Redesigning a minibinder for a Streptomyces single-stranded DNA-binding protein

The target is single-stranded DNA-binding protein from Streptomyces.

Target sequence: MNETMICAVGNVATQPVYRELATGASVRFRLAATARYLDREKNEWTDGHTNFFTVWANRQLATNASGSINVGDPVVVHGRLKVRSEGREGQPAWTSADIDAVAIGHDLARGTSAFRRTQRPENTVEGSSAQPEPAWEAPPGESADRPEAVAVT

Starting minibinder: HPLSEAVLEIELSDANGDFLRISVYSRDDGEYFVVRIRLSRARRRGNSRAIEEAAYEFEDMSLDEAKAFAEFVRRQLERFLRRQ

Folding the sequences together gives this model.
């Protein structure tokens, strides 16, 4: 109910680490988000504070993120924020911030990206070049009759 | 769990006293690593000066991941400290 949703824009700071869990695929990476602002006295863009996050993704997002993003990539992450702090006397509290990601994308203000829609492994092509209309839709009562494509190597 | 001595430490500073310290520590059994990042910088507030500090911690890394992350952070933030 009272979840904190954020949108963080930055660069991937570590290569995504992929794991298969009992609940499905999982991926983790770190994100560095540096604020930029216009210095009005110099009329030039200036770096401000950097926030660091640990980003988690699950299931299909984890698989797609693991196959799509690399260290250094400019990305946008939307998800649920959790912040933890631990302190010891005489030292600043140590902070960590986690994002449970709902969506991850390349930041197109910083480059291009080639999109490919998620597809089922046994997609069939009738004729030379037809692609199925939406791969996400399947009638519940009739899907058993589709043959699986056979790969020959 | 208590941290061991740092296995890697990077410190950058400038003439204003601003600094960045990145430290890599092993956990108890040497199987996992922790990265700590400290930032300190002077901020101007009207005619006075204040110190802004931040401290971040990242756990559960391999040594290779921790070193790569520390190097990434150094590159990301060193431009801030070297600007004149």
């Amino acid at each position: 109910m009272n979840e904190t949703m954020i949108c963080a824009v930055g660069n991937v700071a570590t290569q995504p680490v992929y794991r298969e869990l009992a609940t499905g695929a999982s991926v983790r990476f770190r994100l560095a988000a540096t604020a930029r602002y216009l210095d009005r006295e110099k009329n030039e863009w200036t770096d401000g504070h950097t926030n660091f996050f640990t980003v988690w993704a699950n299931r299909q997002l984890a698989t797609n993120a693991s196959g799509s993003i690399n260290v250094g990539d400019p990305v946008v992450v939307h998800g649920r924020l959790k912040v933890r702090s631990e302190g010891r006397e005489g030292q600043p509290a140590w902070t960590s911030a986690d994002i449970d990601a709902v969506a991850i994308g390349h930041d197109l203000a910083r480059g291009t990206s080639a999109f490919r829609r998620t597809q089922r492994p046994e997609n069939t092509v009738e004729g030379s070049s037809a692609q199925p209309e939406p791969a996400w839709e399947a009638p519940p009562g009739e899907s058993a009759d589709r043959p699986e494509a056979v790969a020959v190597t | 769990h208590p941290l061991s001595e740092a296995v890697l430490e990077i410190e950058l500073s400038d003439a204003n006293g601003d600094f960045l310290r990145i430290s890599v520590y092993s956990r108890d059994d040497g199987e996992y690593f922790v990265v700590r990042i400290r930032l300190s910088r002077a901020r101007r507030r009207g005619n006075s000066r204040a110190i802004e500090e931040a401290a971040y911690e990242f756990e559960d890394m391999s040594l290779d991941e921790a070193k790569a992350f520390a190097e990434f952070v150094r590159r990301q933030l060193e431009r801030f400290l070297r600007r004149q």

All structures and binding effects here come from computation, and none has been measured.

Is the binder likely to gain or lose affinity with Ala55 to Leu and Glu65 to Met? It is likely to lose a great deal, and no reliable complex emerges. In the template (the best design so far), Glu65 reaches from the helix to form salt bridges with the target's Arg28 and Arg30, which neutral methionine cannot do. Ala55 lies against the target's Trp94 and pairs its backbone with Thr95. Either substitution could be responsible.

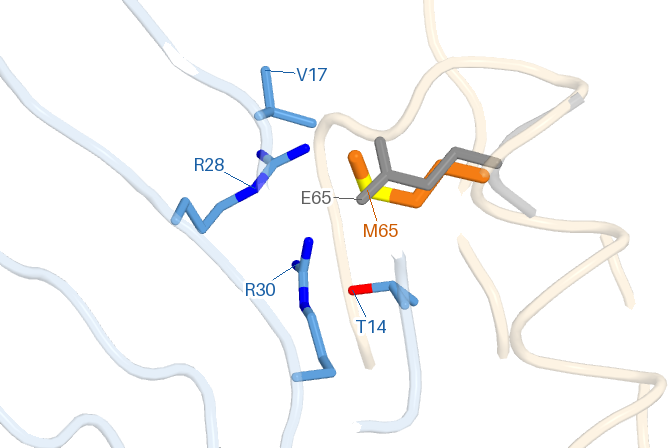
Glu65 to Met, overlaid on the earlier pose near the target's Arg28 and Arg30, with the old side chain gray, the new one orange and target residues blue. Dashes in these pictures mark polar contacts in a single prediction; the text counts only contacts that most of the models share.

Would Phe58 to Glu, Phe69 to Leu and Leu77 to Met help or hurt the interaction? They are predicted to hurt badly, leaving the binding position uncertain. The template's Phe58 and Leu77 both rest on the target's Phe52, while its Phe69 covers the target's Ala13, Thr14 and Arg30. Putting a charge into this largely nonpolar cluster while reshaping its neighbors probably disrupts the fit.

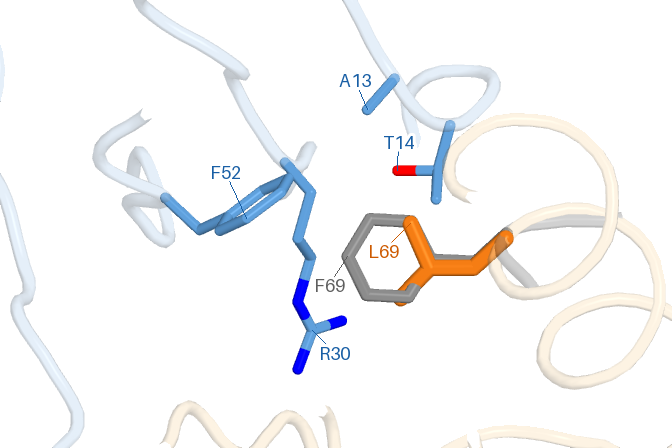
Phe69 to Leu, overlaid on the earlier pose beside the target's Ala13, Thr14, Arg30 and Phe52.

Is combining Arg36 to Met, Arg38 to Leu and Val73 to Arg harmful or helpful? Very harmful, apparently, as the model finds no convincing way to dock it. Both original arginines lean on the target's Trp94, and Val73 touches its Phe52. The variant may suffer from losing favorable arginine contacts with an aromatic ring, from burying a new charge, or both.

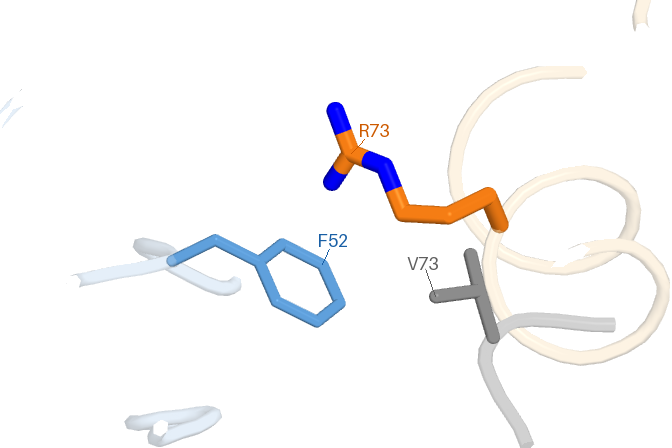
Val73 to Arg, with the target's Phe52.

Should Phe80 to Trp raise or lower affinity? Likely neither; affinity probably holds. Both rings only graze the target's Asp47, so the larger one seems to find nothing more to grip. The template keeps Phe80.

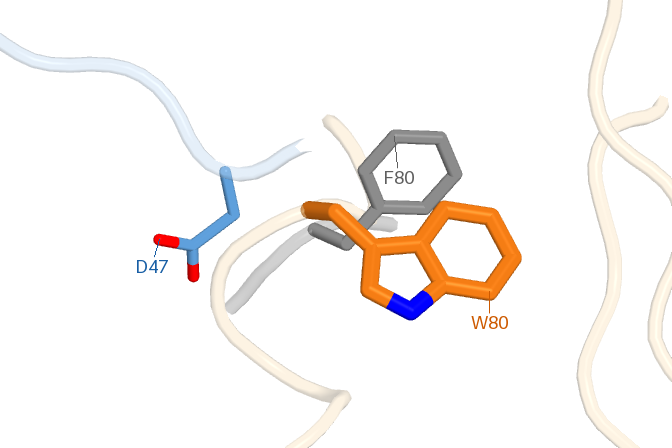
Phe80 to Trp, with the target's Asp47.

Would Glu57 to Gln with Phe58 to Leu help or hurt? The prediction is that they help greatly. Glu57, on the binder's fourth strand, sits close to another negative charge, the target's Glu86. Glutamine replaces that repulsion with a hydrogen bond, keeps the contacts with the target's Trp94 and Thr95, and adds a backbone hydrogen bond to Ser96. Leu58 touches the target's Arg30 and Phe52, as phenylalanine did.

Charge relief is a plausible explanation, although the binder's Glu59 now approaches that same Glu86, and leucine may share the credit. Both substitutions enter the template.

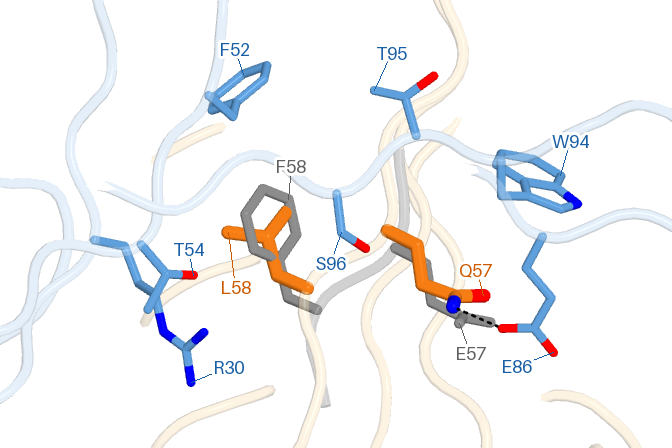
Glu57 to Gln and Phe58 to Leu, with the target's Arg30, Phe52, Glu86 and Trp94.

Is Arg27 to Lys with Arg36 to Met harmful or helpful? Very harmful, according to the model. Position 27 loses a faint contact with the target's Glu86, while Met36 still meets the target's Trp94. These small differences do not explain so large a drop, though methionine may be a poorer partner for the ring than arginine's flat, charged tip.

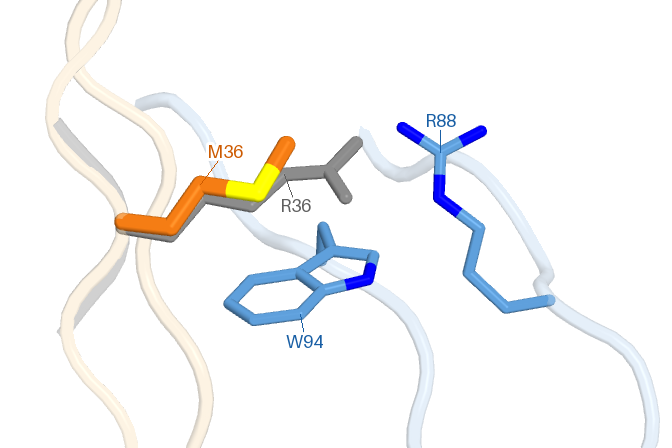
Arg36 to Met, with the target's Arg88 and Trp94.

Is Phe69 to Ser likely to gain or lose affinity? It is likely to lose heavily, with no dependable pose remaining. In the template, this helix residue spans the target's Ala13, Thr14, Arg30 and Phe52. Small, polar serine presumably leaves that surface uncovered, and since nothing else changes, the ring looks like a central anchor.

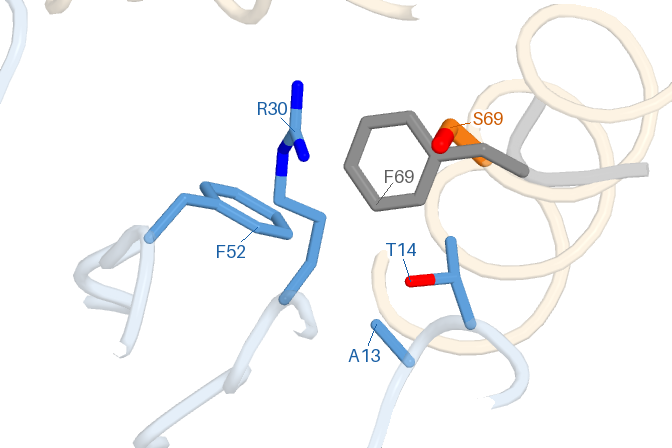
Phe69 to Ser, with the target's Ala13, Thr14, Arg30 and Phe52.

Would Pro2 to Leu, Gln57 to Lys and Phe80 to Ala help or hurt? They are expected to hurt considerably. Lys57 forms a salt bridge with the target's Glu86 and keeps the backbone bonds, but Ala80 only brushes the target's Asp47, where phenylalanine now sits snugly. Loop position 2 makes no lasting contact either way. The binder also loses Phe72's contact with the target's Val71 and Arg41's hydrogen bond to the target's Gly48. The culprit is unclear, but a new salt bridge is no guarantee of improvement.

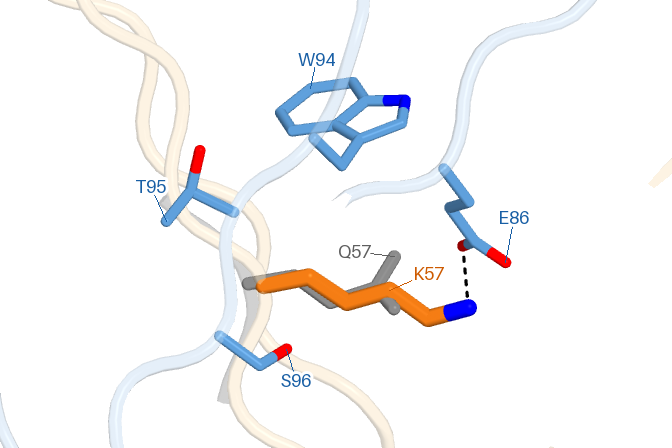
Gln57 to Lys, with the target's Glu86, Trp94, Thr95 and Ser96.

Is Ile37 to Thr with Gln76 to Met harmful or helpful? Harmful, the prediction suggests. Thr37 still touches the target's Phe52, but offers it less nonpolar surface. Met76 settles on the target's Ala32, whereas glutamine skimmed Asn11 and Thr34. Nearby, the binder's Tyr56 loses a hydrogen bond to the target's His49, and its Leu77 parts from the target's Thr50. These shifts may outweigh the new packing.

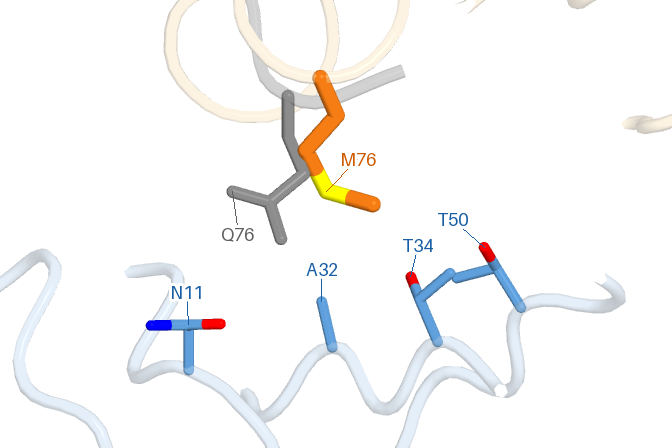
Gln76 to Met, with the target's Asn11, Ala32, Thr34 and Thr50.

Does Gln57 to His stand to gain or lose affinity? It is likely to lose some. The backbone bonds to the target's Thr95 and Ser96 survive, but the side chain gives up both the hydrogen bond to Glu86 and the contact with Trp94. The stiffer ring probably cannot serve both partners as glutamine does.

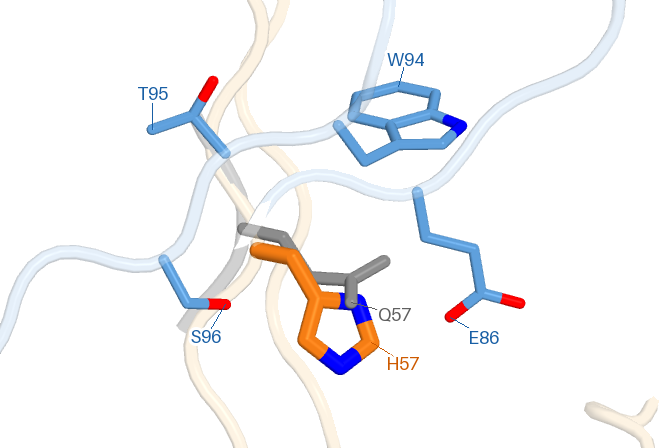
Gln57 to His, with the target's Glu86, Trp94, Thr95 and Ser96.

Would Leu58 to Phe with Asp60 to Phe help or hurt? They are predicted to hurt severely, and the complex can no longer be modelled with confidence. The template's Leu58 touches the target's Arg30 and Phe52, and its Asp60 makes a backbone hydrogen bond to the target's Arg28. The starting design docks with Phe58, so suspicion falls partly on position 60, where a bulky ring replaces an acid near the target's arginines.

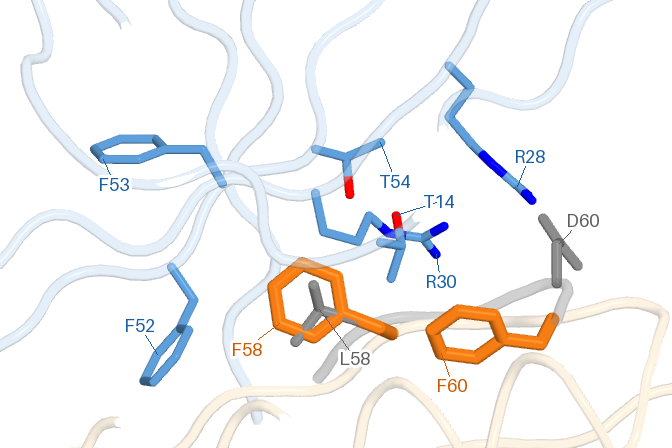
Leu58 to Phe and Asp60 to Phe, with the target's Arg28, Arg30 and Phe52.

Is Tyr56 to Lys harmful or helpful? Very harmful, apparently, with no trustworthy docking predicted. Tyrosine lies along the target's Thr50, Asn51 and Phe52, and hydrogen-bonds to His49, Asn51 and the Thr50 backbone. Lysine removes both ring and hydroxyl and adds a charge that is probably costly to bury here.

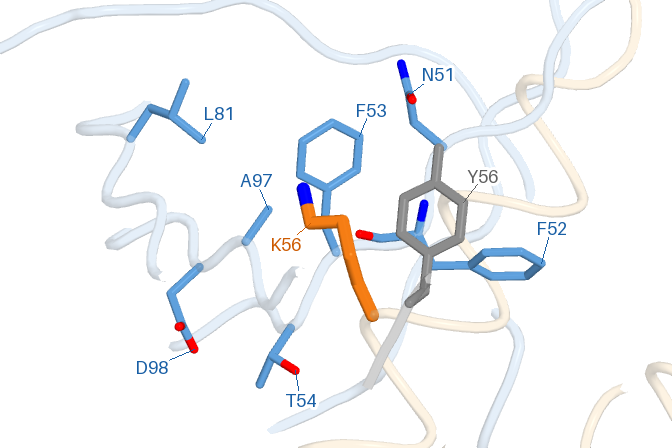
Tyr56 to Lys, overlaid on the earlier pose near the target's Asn51, Phe52 and Phe53.

Are Glu52 to Thr, Phe69 to Glu and Phe72 to Trp likely to gain or lose affinity? A large loss is likely, and the pose becomes uncertain. Glu52 has only a glancing contact with the target's His49, whereas Phe72 covers the target's Val12, Ala13 and Val71, where tryptophan might be too big. Given the serine result, losing the binder's Phe69 ring could be enough by itself.

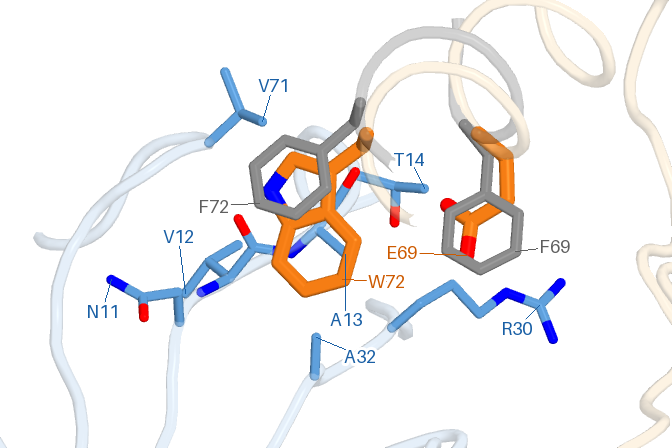
Phe72 to Trp and Phe69 to Glu, overlaid on the earlier pose by the target's Val12, Ala13, Arg30 and Val71.

Would Tyr56 to Phe help or hurt? It is predicted to help. The ring stays against the target's Asn51 and Phe52, while tyrosine's hydrogen bonds disappear. Elsewhere, the binder's Glu59 gains a salt bridge with the target's Arg84, and its Arg41 a hydrogen bond to the target's Asp47 backbone. Together with the lysine result, this suggests that the ring matters most, and that the hydroxyl's bonds may not repay the cost of shedding water. Phe56 joins the template.

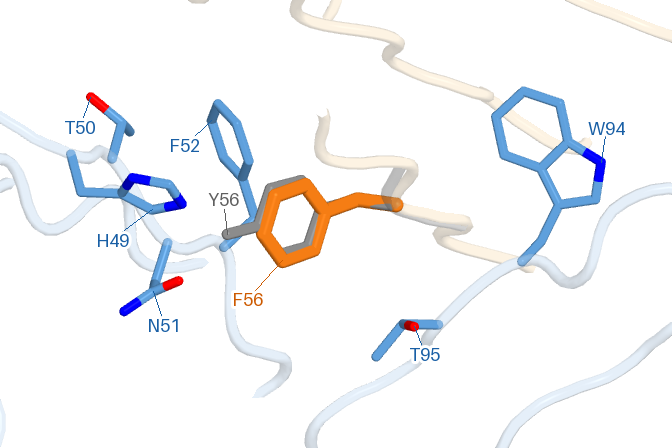
Tyr56 to Phe, with the target's His49, Thr50, Asn51 and Phe52.

Is combining Ala54 to Gln, Ala55 to Tyr and Gln76 to Phe harmful or helpful? Helpful, by the model's account. Ala54 hardly reaches the target's His49, but glutamine rests against it and hydrogen-bonds to the Thr50 backbone. Tyr55 keeps alanine's contacts with the target's Trp94 and Thr95 and extends to Pro92. Phe76 covers the target's Asn11, Ala32 and Thr34, a patch glutamine only skirted.

The binder's Arg41 loses its new hydrogen bond, but the larger side chains seem to fill spare room at the rim. Their separate contributions are unknown, and all three pass into the template.

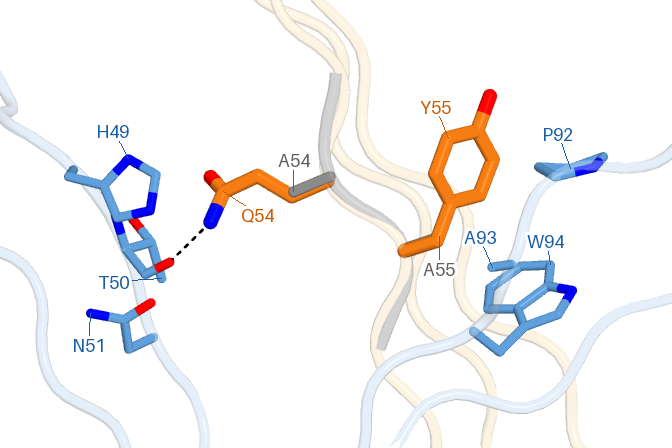
Ala55 to Tyr and Ala54 to Gln, with the target's His49, Thr50, Pro92 and Trp94.

Should Arg41 to Ile, Leu58 to Phe and Leu77 to Asn raise or lower affinity? They are likely to lower it sharply. Position 41 loses light contacts with the target's Asp47 and Gly48. Phe58 keeps leucine's partners, but polar Asn77 scarcely meets the target's Thr50 and Phe52, which Leu77 covers. The binder's Glu59 and Glu65 also lose their salt bridges to the target's Arg84 and Arg30, respectively. Loosened packing around the target's Phe52 is one plausible cause.

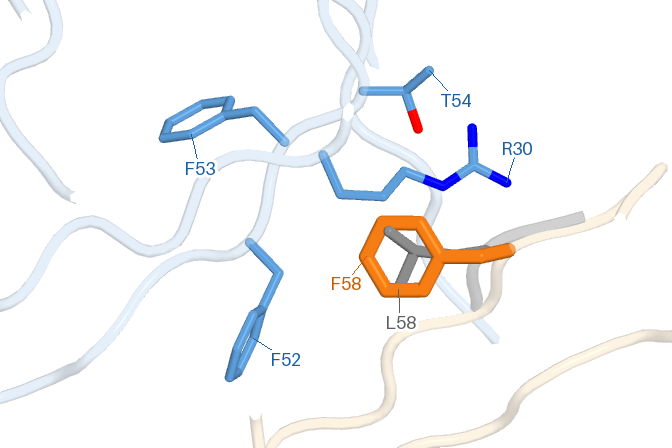
Leu58 to Phe, with the target's Arg30, Phe52, Phe53 and Thr54.

Would Phe80 to Val help or hurt? Neither, really, in the prediction. Valine maintains the contact with the target's Asp47. As with tryptophan, this peripheral position seems tolerant of a different nonpolar side chain. The template stays as it is.

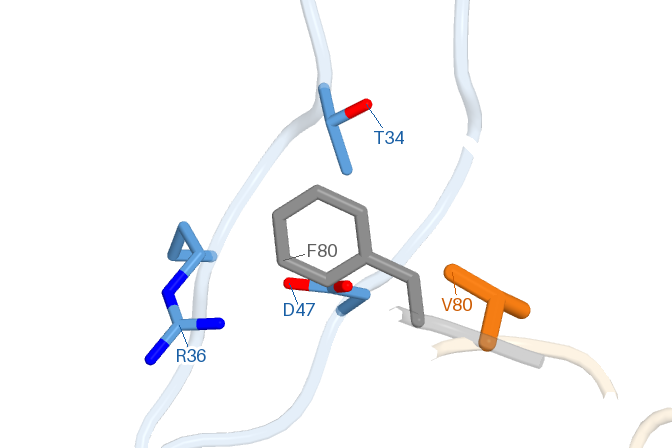
Phe80 to Val, with the target's Thr34, Arg36 and Asp47.

Is Arg36 to Met with Gln54 to Leu harmful or helpful? Very harmful, the model indicates. Leu54 still touches the target's His49 but cannot make glutamine's hydrogen bond to the Thr50 backbone. Met36 stays on the target's Trp94, while the binder's Arg27 ends up near a like charge, the target's Arg88. Every variant carrying Met36 fares far worse than its template, which casts suspicion on it, although it is never tested alone.

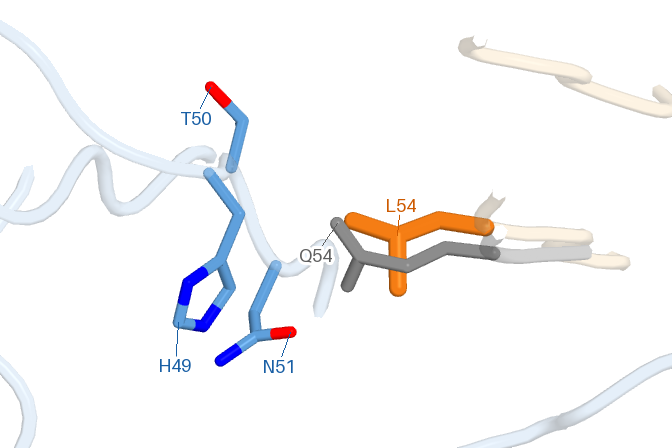
Gln54 to Leu, with the target's His49, Thr50 and Asn51.

The best design overall carries Ala54 to Gln, Ala55 to Tyr, Tyr56 to Phe, Glu57 to Gln, Phe58 to Leu and Gln76 to Phe. It is predicted to bind far better than the starting design, with a confidently modelled interface.

Final sequence: HPLSEAVLEIELSDANGDFLRISVYSRDDGEYFVVRIRLSRARRRGNSRAIEEQYFQLEDMSLDEAKAFAEFVRRFLERFLRRQ

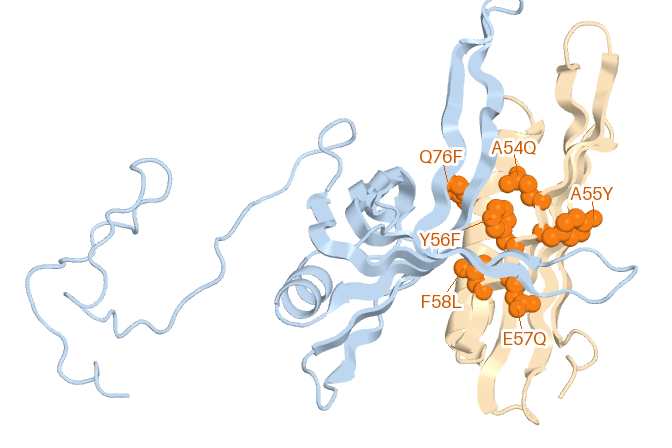
The final complex, with the target pale blue, the binder pale orange and side chains that differ from the start as orange spheres.

For this target, the predictions favor a binder strand that pairs its backbone with the target's Thr95 and Ser96, beside a nonpolar cluster over its Phe52. Binder positions 37, 56, 58, 69, 73 and 77 form that cluster, with phenylalanine at 56 and 69 best supported. The binder's Phe72 and Phe76 extend the cover across the target's Val12, Ala13 and Ala32, and its Tyr55 and Arg36 meet the target's Trp94.

Around this core, the predictions favor specific polar partners: glutamine at binder position 57 for the target's Glu86, glutamine at 54 for its Thr50 backbone, and glutamates at 59 and 65 for its arginines. Position 80 accepts several nonpolar side chains. They argue against charged or small polar residues in the cluster and against histidine at 57, and, less certainly, against an acid at 57 or methionine in place of the binder's Arg36.